Fitting a minibinder to a bacterial four helix bundle

The site on this bacterial four helix bundle protein mixes oily side chains with positively charged lysines and arginines, next to a loop with exposed backbone. A binder has to cover the oily patch without leaving those polar groups cut off from both water and partners. All structures and binding outcomes here are computed, not measured.

The target sequence is: MSRRGFKDLIAWQKAKDLAVKIYRITGNGALSKDFGMRDQLCRSAVSIASNLAEGDERDTDKDAVRFFFIAKGSLAELRTQLLICCEVRLLNQSDYEHFEADCATLAKIIGSLIKFRQKAGRDGRRESSRDREQA

The starting binder, 64 residues long, is: GPPPTREQYDEHVRLIVRAIDVADRASGADDDEMEAFIAIHLRIPSNQEMYNAHIRELRRLAGR

Modelled complex:
């Protein structure tokens, strides 16, 4: 049994850090004055981490994958919003590039997690890794 | 032992991404094995000894 459950998941840690960074950037500069975009960015960012946590707490790999796909969708939404912010100059190019790099990294990790859980769910041989592992 | 530092965590993430990129180019049974191996490393190592083992394994995989 993992001591922290979903908090041990690297994707969750990355998503949580990203959400914190989004809250910080939207609290300053031009974005702090665009309440609509700020709200959208923050909701999209939090949704990624929340759905990863939800999926990791599910009993089956198939159910977990549903939530991981929702997280992947929220990440695509965030990436879109960040690009729009850059193009309308609510976010400078340097900050956009740093966020986009974080998003791309997270997308790869979530994709790997989905692939693995889909194979496990299809095969029916693997339950949650927490249930199988002895410390 | 103590948990990984922030710098060690960042290195772990970089190597995971490289390993994933290698696995994405692979096909067949090797692809399935690489993905299962990568999945083991998608959780934070709990101590330095585990971190060191994970890094060594990921470097080997990423070098394929």
């Amino acid at each position: 049994m993992s001591r922290r459950g979903f908090k041990d998941l690297i994707a969750w840690q990355k998503a949580k850090d990203l959400a914190v960074k989004i809250y910080r950037i939207t609290g300053n500069g031009a974005l702090s004055k665009d309440f609509g975009m700020r709200d959208q960015l923050c909701r999209s960012a939090v949704s990624i981490a929340s759905n990863l946590a939800e999926g990791d707490e599910r009993d089956t790999d198939k159910d977990a994958v549903r939530f991981f796909f929702i997280a992947k969708g929220s990440l695509a939404e965030l990436r879109t919003q960040l690009l729009i912010c850059c193009e309308v100059r609510l976010l400078n190019q340097s900050d956009y590039e740093h966020f986009e790099a974080d998003c791309a990294t997270l997308a790869k990790i979530i994709g790997s997690l989905i692939k693995f859980r889909q194979k496990a769910g299809r095969d029916g041989r693997r339950e949650s890794s927490r249930d199988r592992e002895q410390a | 032992g103590p948990p990984p530092t922030r710098e060690q965590y960042d290195e772990h993430v970089r190597l995971i991404v490289r390993a994933i990129d290698v696995a994405d180019r692979a096909s067949g049974a090797d692809d399935d094995e690489m993905e299962a191996f990568i999945a083991i490393h998608l959780r934070i190592p709990s101590n330095q000894e585990m971190y060191n083992a994970h890094i060594r394994e990921l470097r080997r995989l990423a070098g394929r």

Each mutant is built on the best design so far, the working design, and compared with it.

Binder I44 sits in a loop, resting against target D8 and Q13 and sharing a backbone hydrogen bond with D8. If you tried I44K, what would you anticipate for binding? Essentially no change is predicted. Lysine loses the packing on D8 but keeps Q13 and the backbone bond, which may matter more. The swap is set aside.

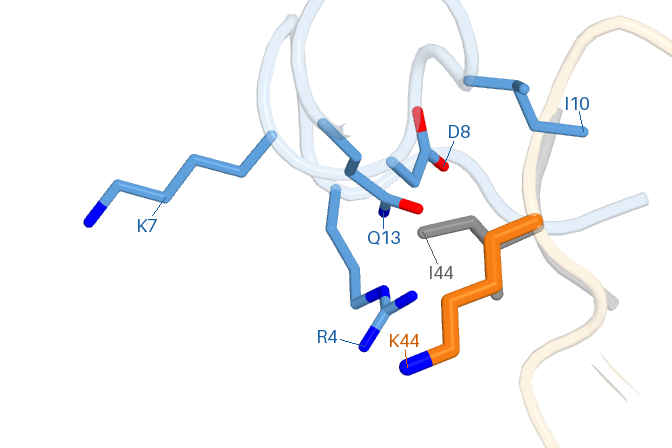
I44K, with the old side chain gray, the new one orange and target residues including D8 and Q13 blue. These views use one predicted model apiece and draw its polar contacts as dashes; the text follows the consensus of the predictions, so the two can differ.

Binder D21, in the first helix, forms a salt bridge with target K108. Where does D21K land when paired with I44Y at that same loop position? Below the working design in predicted binding. K21 finds no lasting partner, while Y44 keeps the backbone bond and leans on target I10. The lost charge pair is the likely cost, though neither swap is tested alone.

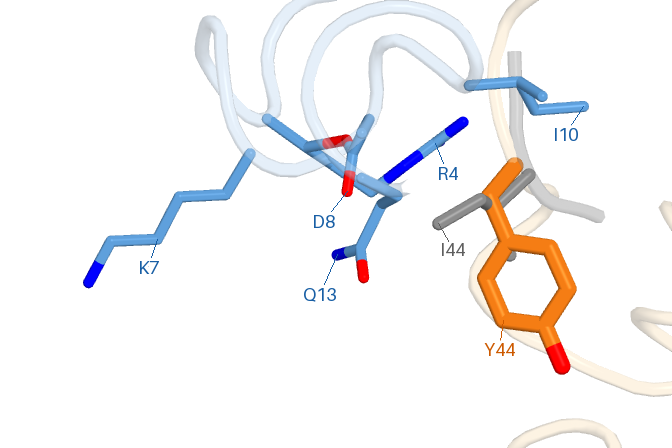
I44Y beside target D8, I10 and Q13.

Binder D32, in the second helix, pairs with target K119, while loop residue R43 touches target G5, D8 and L9 and pairs with D56. With D32L and R43E, does the binder hold on any differently? Yes, it is predicted to hold far less well. The mutant has no reliable placement, so new contacts cannot be read. Putting an acid near target D8 and D56 may cause repulsion, but D32L could also contribute.

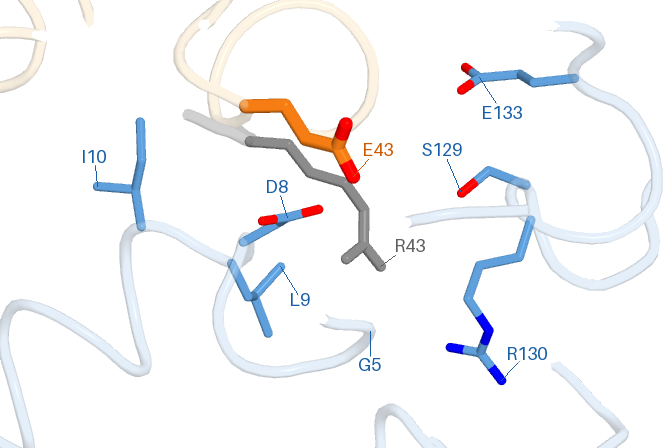
R43E, overlaid on the earlier design's pose, near target G5, D8 and L9.

Binder I16, in the first helix, only grazes target I10 and I109. After I16L, does the binder attach better? Yes, predicted binding improves, and this becomes the working design. Leucine settles against both isoleucines, and binder V17 now reaches I109 too. Leucine is the same size but branches farther from the backbone, which probably suits this oily patch.

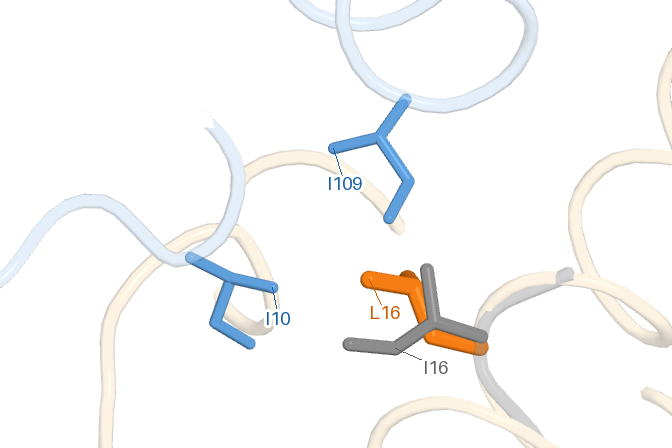
I16L with target I10 and I109.

Binder A39, in the second helix, lies against target F116. What would you expect from A39G? An improvement is predicted, and the swap is kept. Glycine only brushes the ring, and it usually destabilizes helices, so neither contacts nor helix chemistry explain the gain.

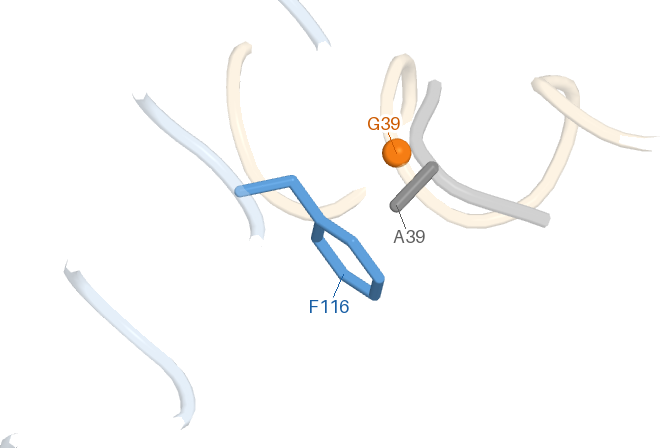
A39G with target F116.

Binder I44 still rests on target D8 and Q13, while R60, in the third helix, has no regular target partner. Where does a mutant with I44A and R60E land? Above the working design in the prediction, so both carry forward. Alanine keeps the backbone bond and meets target I10. Binder Y9 gains a hydrogen bond to target Q13 and binder L42 reaches target F116, while binder H12 leaves I10. The interface may have resettled, but neither swap can claim the credit alone.

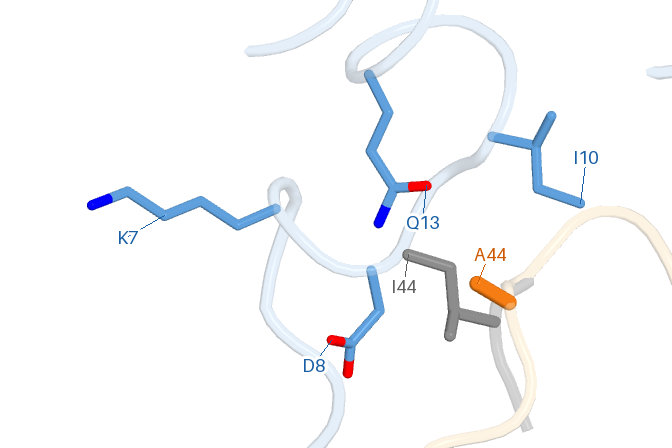
I44A near target D8, I10 and Q13.

In the first helix, binder Y9 touches and hydrogen bonds to target Q13, and V17 sits on target I109. Do Y9W and V17D change the binder's hold? Yes, the predicted hold is far weaker. The binder shifts: W9 touches Q13 without the hydrogen bond, D17 meets target T105 instead, and contacts with target K119 and I10 drop away. A bulkier ring and a charge beside an oily patch are both plausible causes.

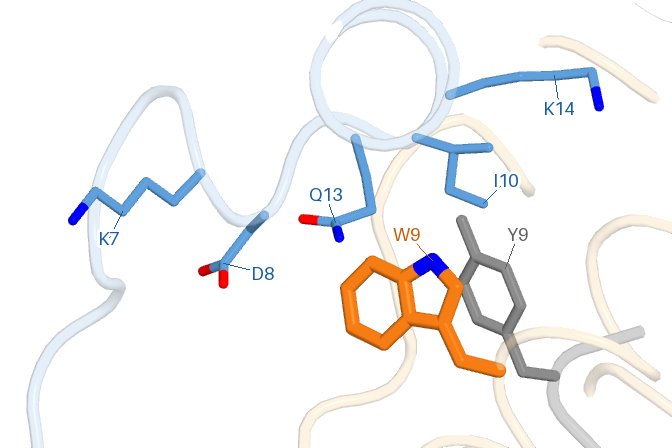
Y9W near target I10, Q13 and K14.

Binder A36, in the second helix, now just skims target F116. Would you say the binder attaches better after A36Y? No, it is predicted to attach about as before, and alanine stays. Tyrosine does lie against F116, a reminder that added contact need not bring a benefit.

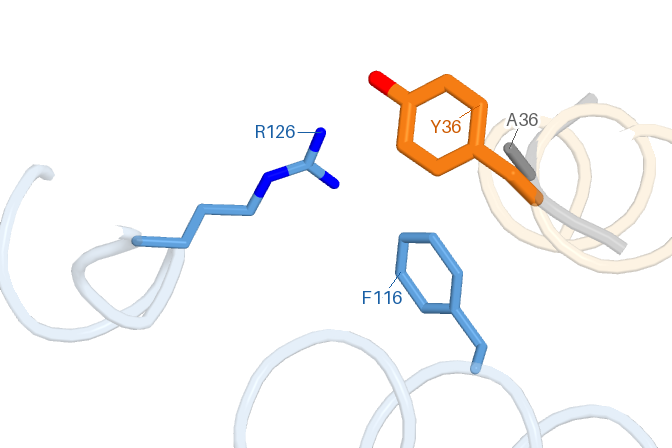
A36Y with target F116 and R126.

Binder L42, ending the second helix, shares a backbone hydrogen bond with target I10 and nestles against S112, L113 and F116. What would you anticipate from L42F? A decline in predicted binding. Phenylalanine keeps those contacts and adds target I109, but binder I20 loses target K108 and binder A44 loses I10. The ring may be too bulky to fit without displacing its neighbors.

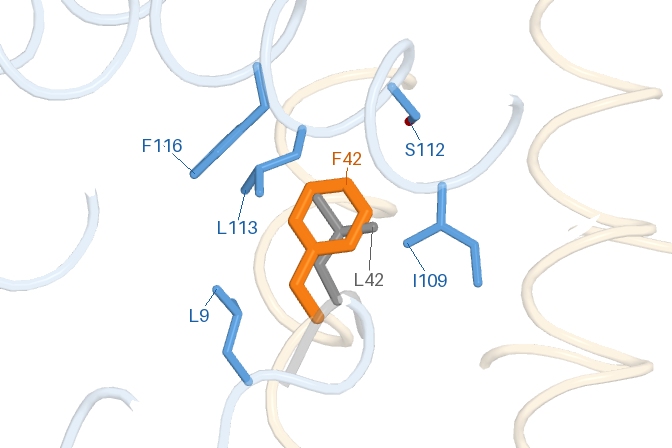
L42F among target I109, S112, L113 and F116.

Binder E35, in the second helix, is only lightly in touch with target S112, K115 and F116. Where does E35L land? On par in predicted binding, so it is not adopted. Leucine rests on K115, and binder A44 gains a backbone hydrogen bond to target R4. Lysine's long carbon stem may make an oily neighbor acceptable.

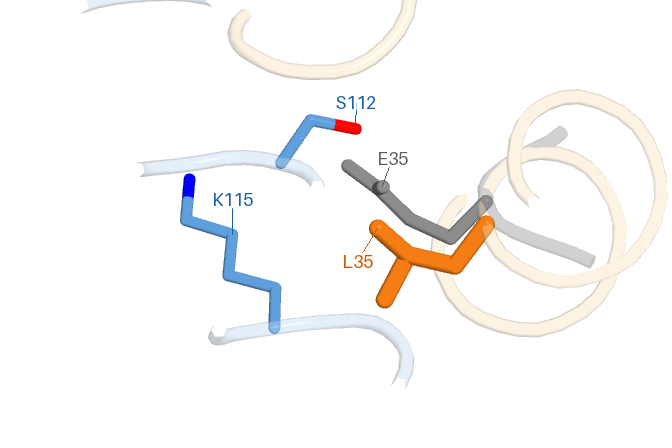
E35L with target S112 and K115.

Along the first helix, binder V17 touches target I109, and I20 covers target K108, I109 and S112. With V17L and I20V, does the binder hold on differently? Yes, its modelled grip weakens. L17 spreads over target T105, K108 and I109, but V20 hardly reaches K108 and S112. Binder D21, L42 and A44 each lose some packing, although A44 bonds to target R4. Shortening position 20 may be the cost, or the larger L17 may prop the helix away.

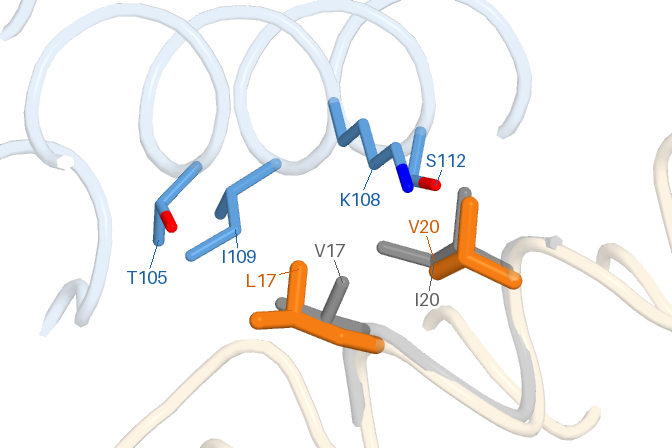
V17L and I20V with target T105, K108, I109 and S112.

Binder H41, in the second helix, grazes target I10, and Y51, in the third, makes no lasting target contact. After H41A and Y51I, does the binder attach better? Yes, according to the prediction, and both join the working design. Their own contacts are unchanged, but binder R43 gains a salt bridge with target D8, and A44 a backbone hydrogen bond to target R4. Binder I20 and D32 stop resting on target K108 and K119, respectively. The benefit seems indirect and could come from either swap.

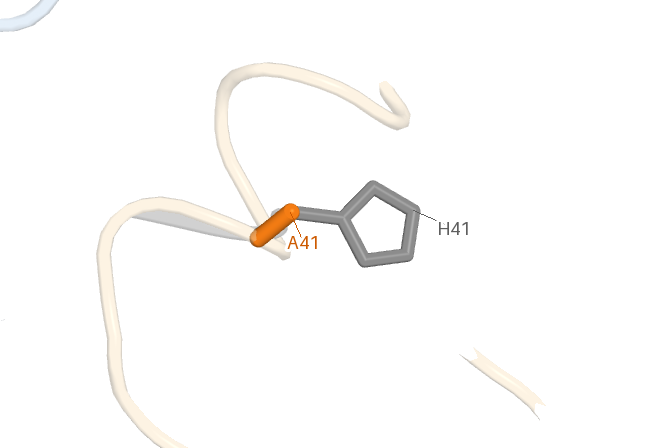
H41A, with no target residue close enough to draw.

Binder A41 still has only a glancing contact with target I10. If you tried A41W, what would you expect? A large decline in predicted binding. Tryptophan gets no more purchase on I10, the new bonds to target D8 and R4 vanish, and binder L42 leaves target F116. Bulk here probably disturbs the neighboring loop, which would fit the earlier gain when alanine replaced histidine.

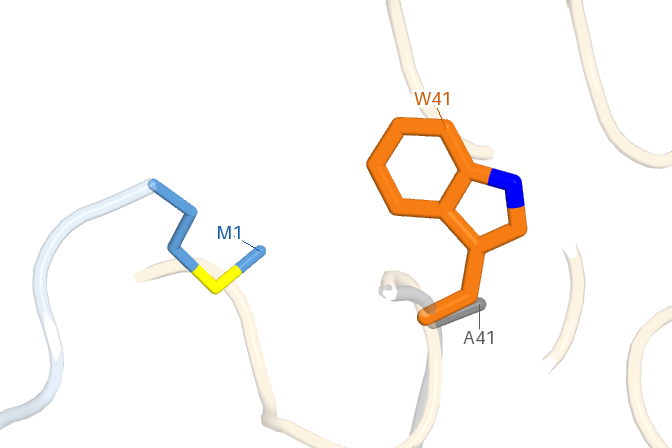
A41W with target M1.

Binder M34, in the second helix, has no consistent contact with the target. Where does M34L land? Level with the working design in predicted binding, so methionine stays. Leucine finds no partner either, which likely explains the indifference.

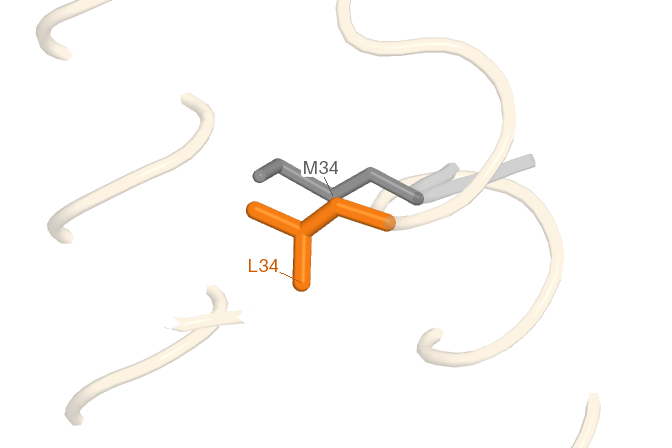
M34L, with no target residue near enough to show.

In the current working design, binder E35 forms a salt bridge with target K115. Does E35D alter the hold? Not really: the prediction is about the same, and glutamate remains. Aspartate pairs with both target K115 and K119, while binder L42 loses target F116 and binder R43 its bridge to target D8. The gains and losses may cancel.

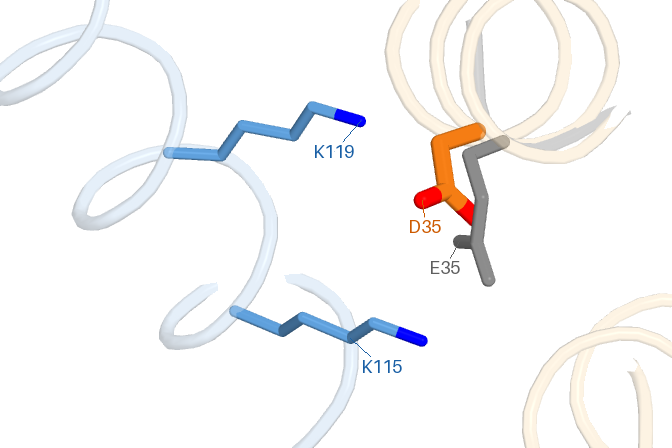
E35D with target K115 and K119.

Binder Y9 hydrogen bonds to target Q13, while loop residue D31 has no settled partner. Can you say whether Y9F with D31K attaches better? No, predicted binding is about as before, and neither is kept. F9 gives up the hydrogen bond but lies against target I10, Q13 and K14. Binder R6 pairs with target D17, and binder V13 and L16 touch target K14 and I10, respectively. Binder K31, however, sits near target K115, and that repulsion might offset the extra contact.

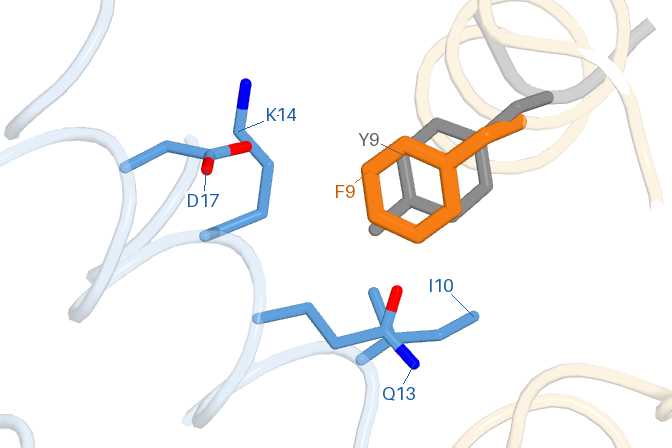
Y9F with target I10, Q13, K14 and D17.

Binder R43 lies along target D8 and L9 and pairs with D8 and D56, close to the target's like-charged R117. What would you anticipate from R43V? Essentially no predicted change, so arginine stays. Valine touches only D8. Binder E35 gains packing on target K115, while binder L42 loses target F116 and A44 loses target R4. Relief from R117 may balance the lost bridges, and the earlier drop with D32L and R43E probably reflects more than a missing arginine.

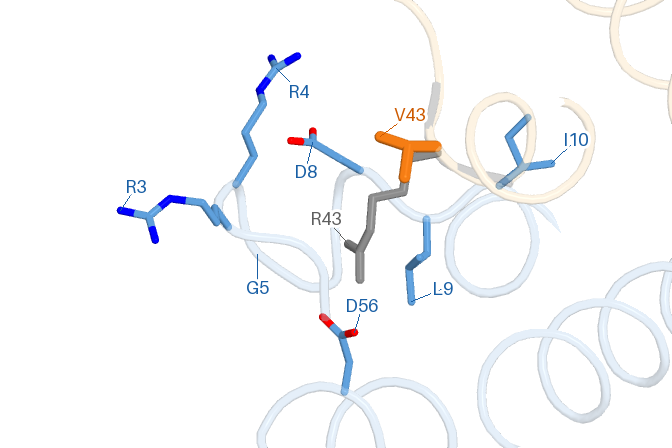
R43V near target D8, L9 and D56.

The best design of the series carries I16L, A39G, H41A, I44A, Y51I and R60E. Its predicted binding is far better than the start's, and its interface is modelled with confidence.

Its sequence is: GPPPTREQYDEHVRLLVRAIDVADRASGADDDEMEAFIGIALRAPSNQEMINAHIRELRELAGR

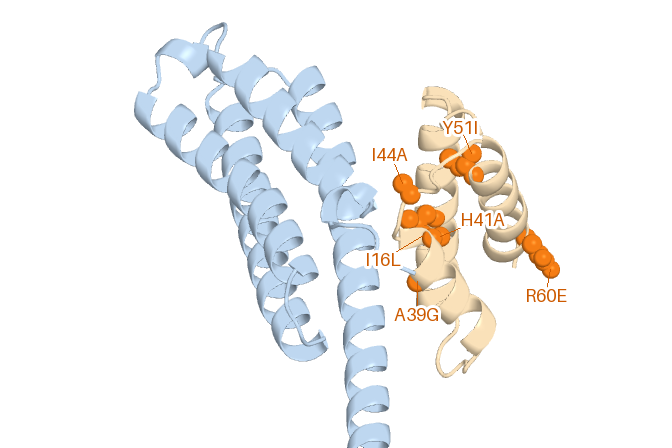
The final complex, with the target pale blue, the binder pale orange and side chains that differ from the start as orange spheres.

The predictions favor a binder that covers this site with medium-sized oily side chains. Binder L42 sits on target S112, L113 and F116, where leucine beats phenylalanine, while binder V17 and I20 meet target I109 and S112. Leucine is preferred to isoleucine at binder position 16, although its direct contacts are not prominent in the final model. Binder acids D21, D24 and E35 answer target K108 and K115, with position 35 also accepting aspartate or leucine, and binder Y9 offers a ring and a hydrogen bond to target Q13.

Backbone hydrogen bonds tie binder positions 42 and 44 to target I10, D8 and R4. Around them the favored design has small residues at 39, 41 and 44, while 43 takes arginine or valine. The predictions argue most directly against large rings at 41 and 42. On the less certain evidence of paired swaps, they also discourage reversing the charge at 21 or 43, stripping it from 32, putting tryptophan at 9 or an acid at 17, and shortening 20 while enlarging 17.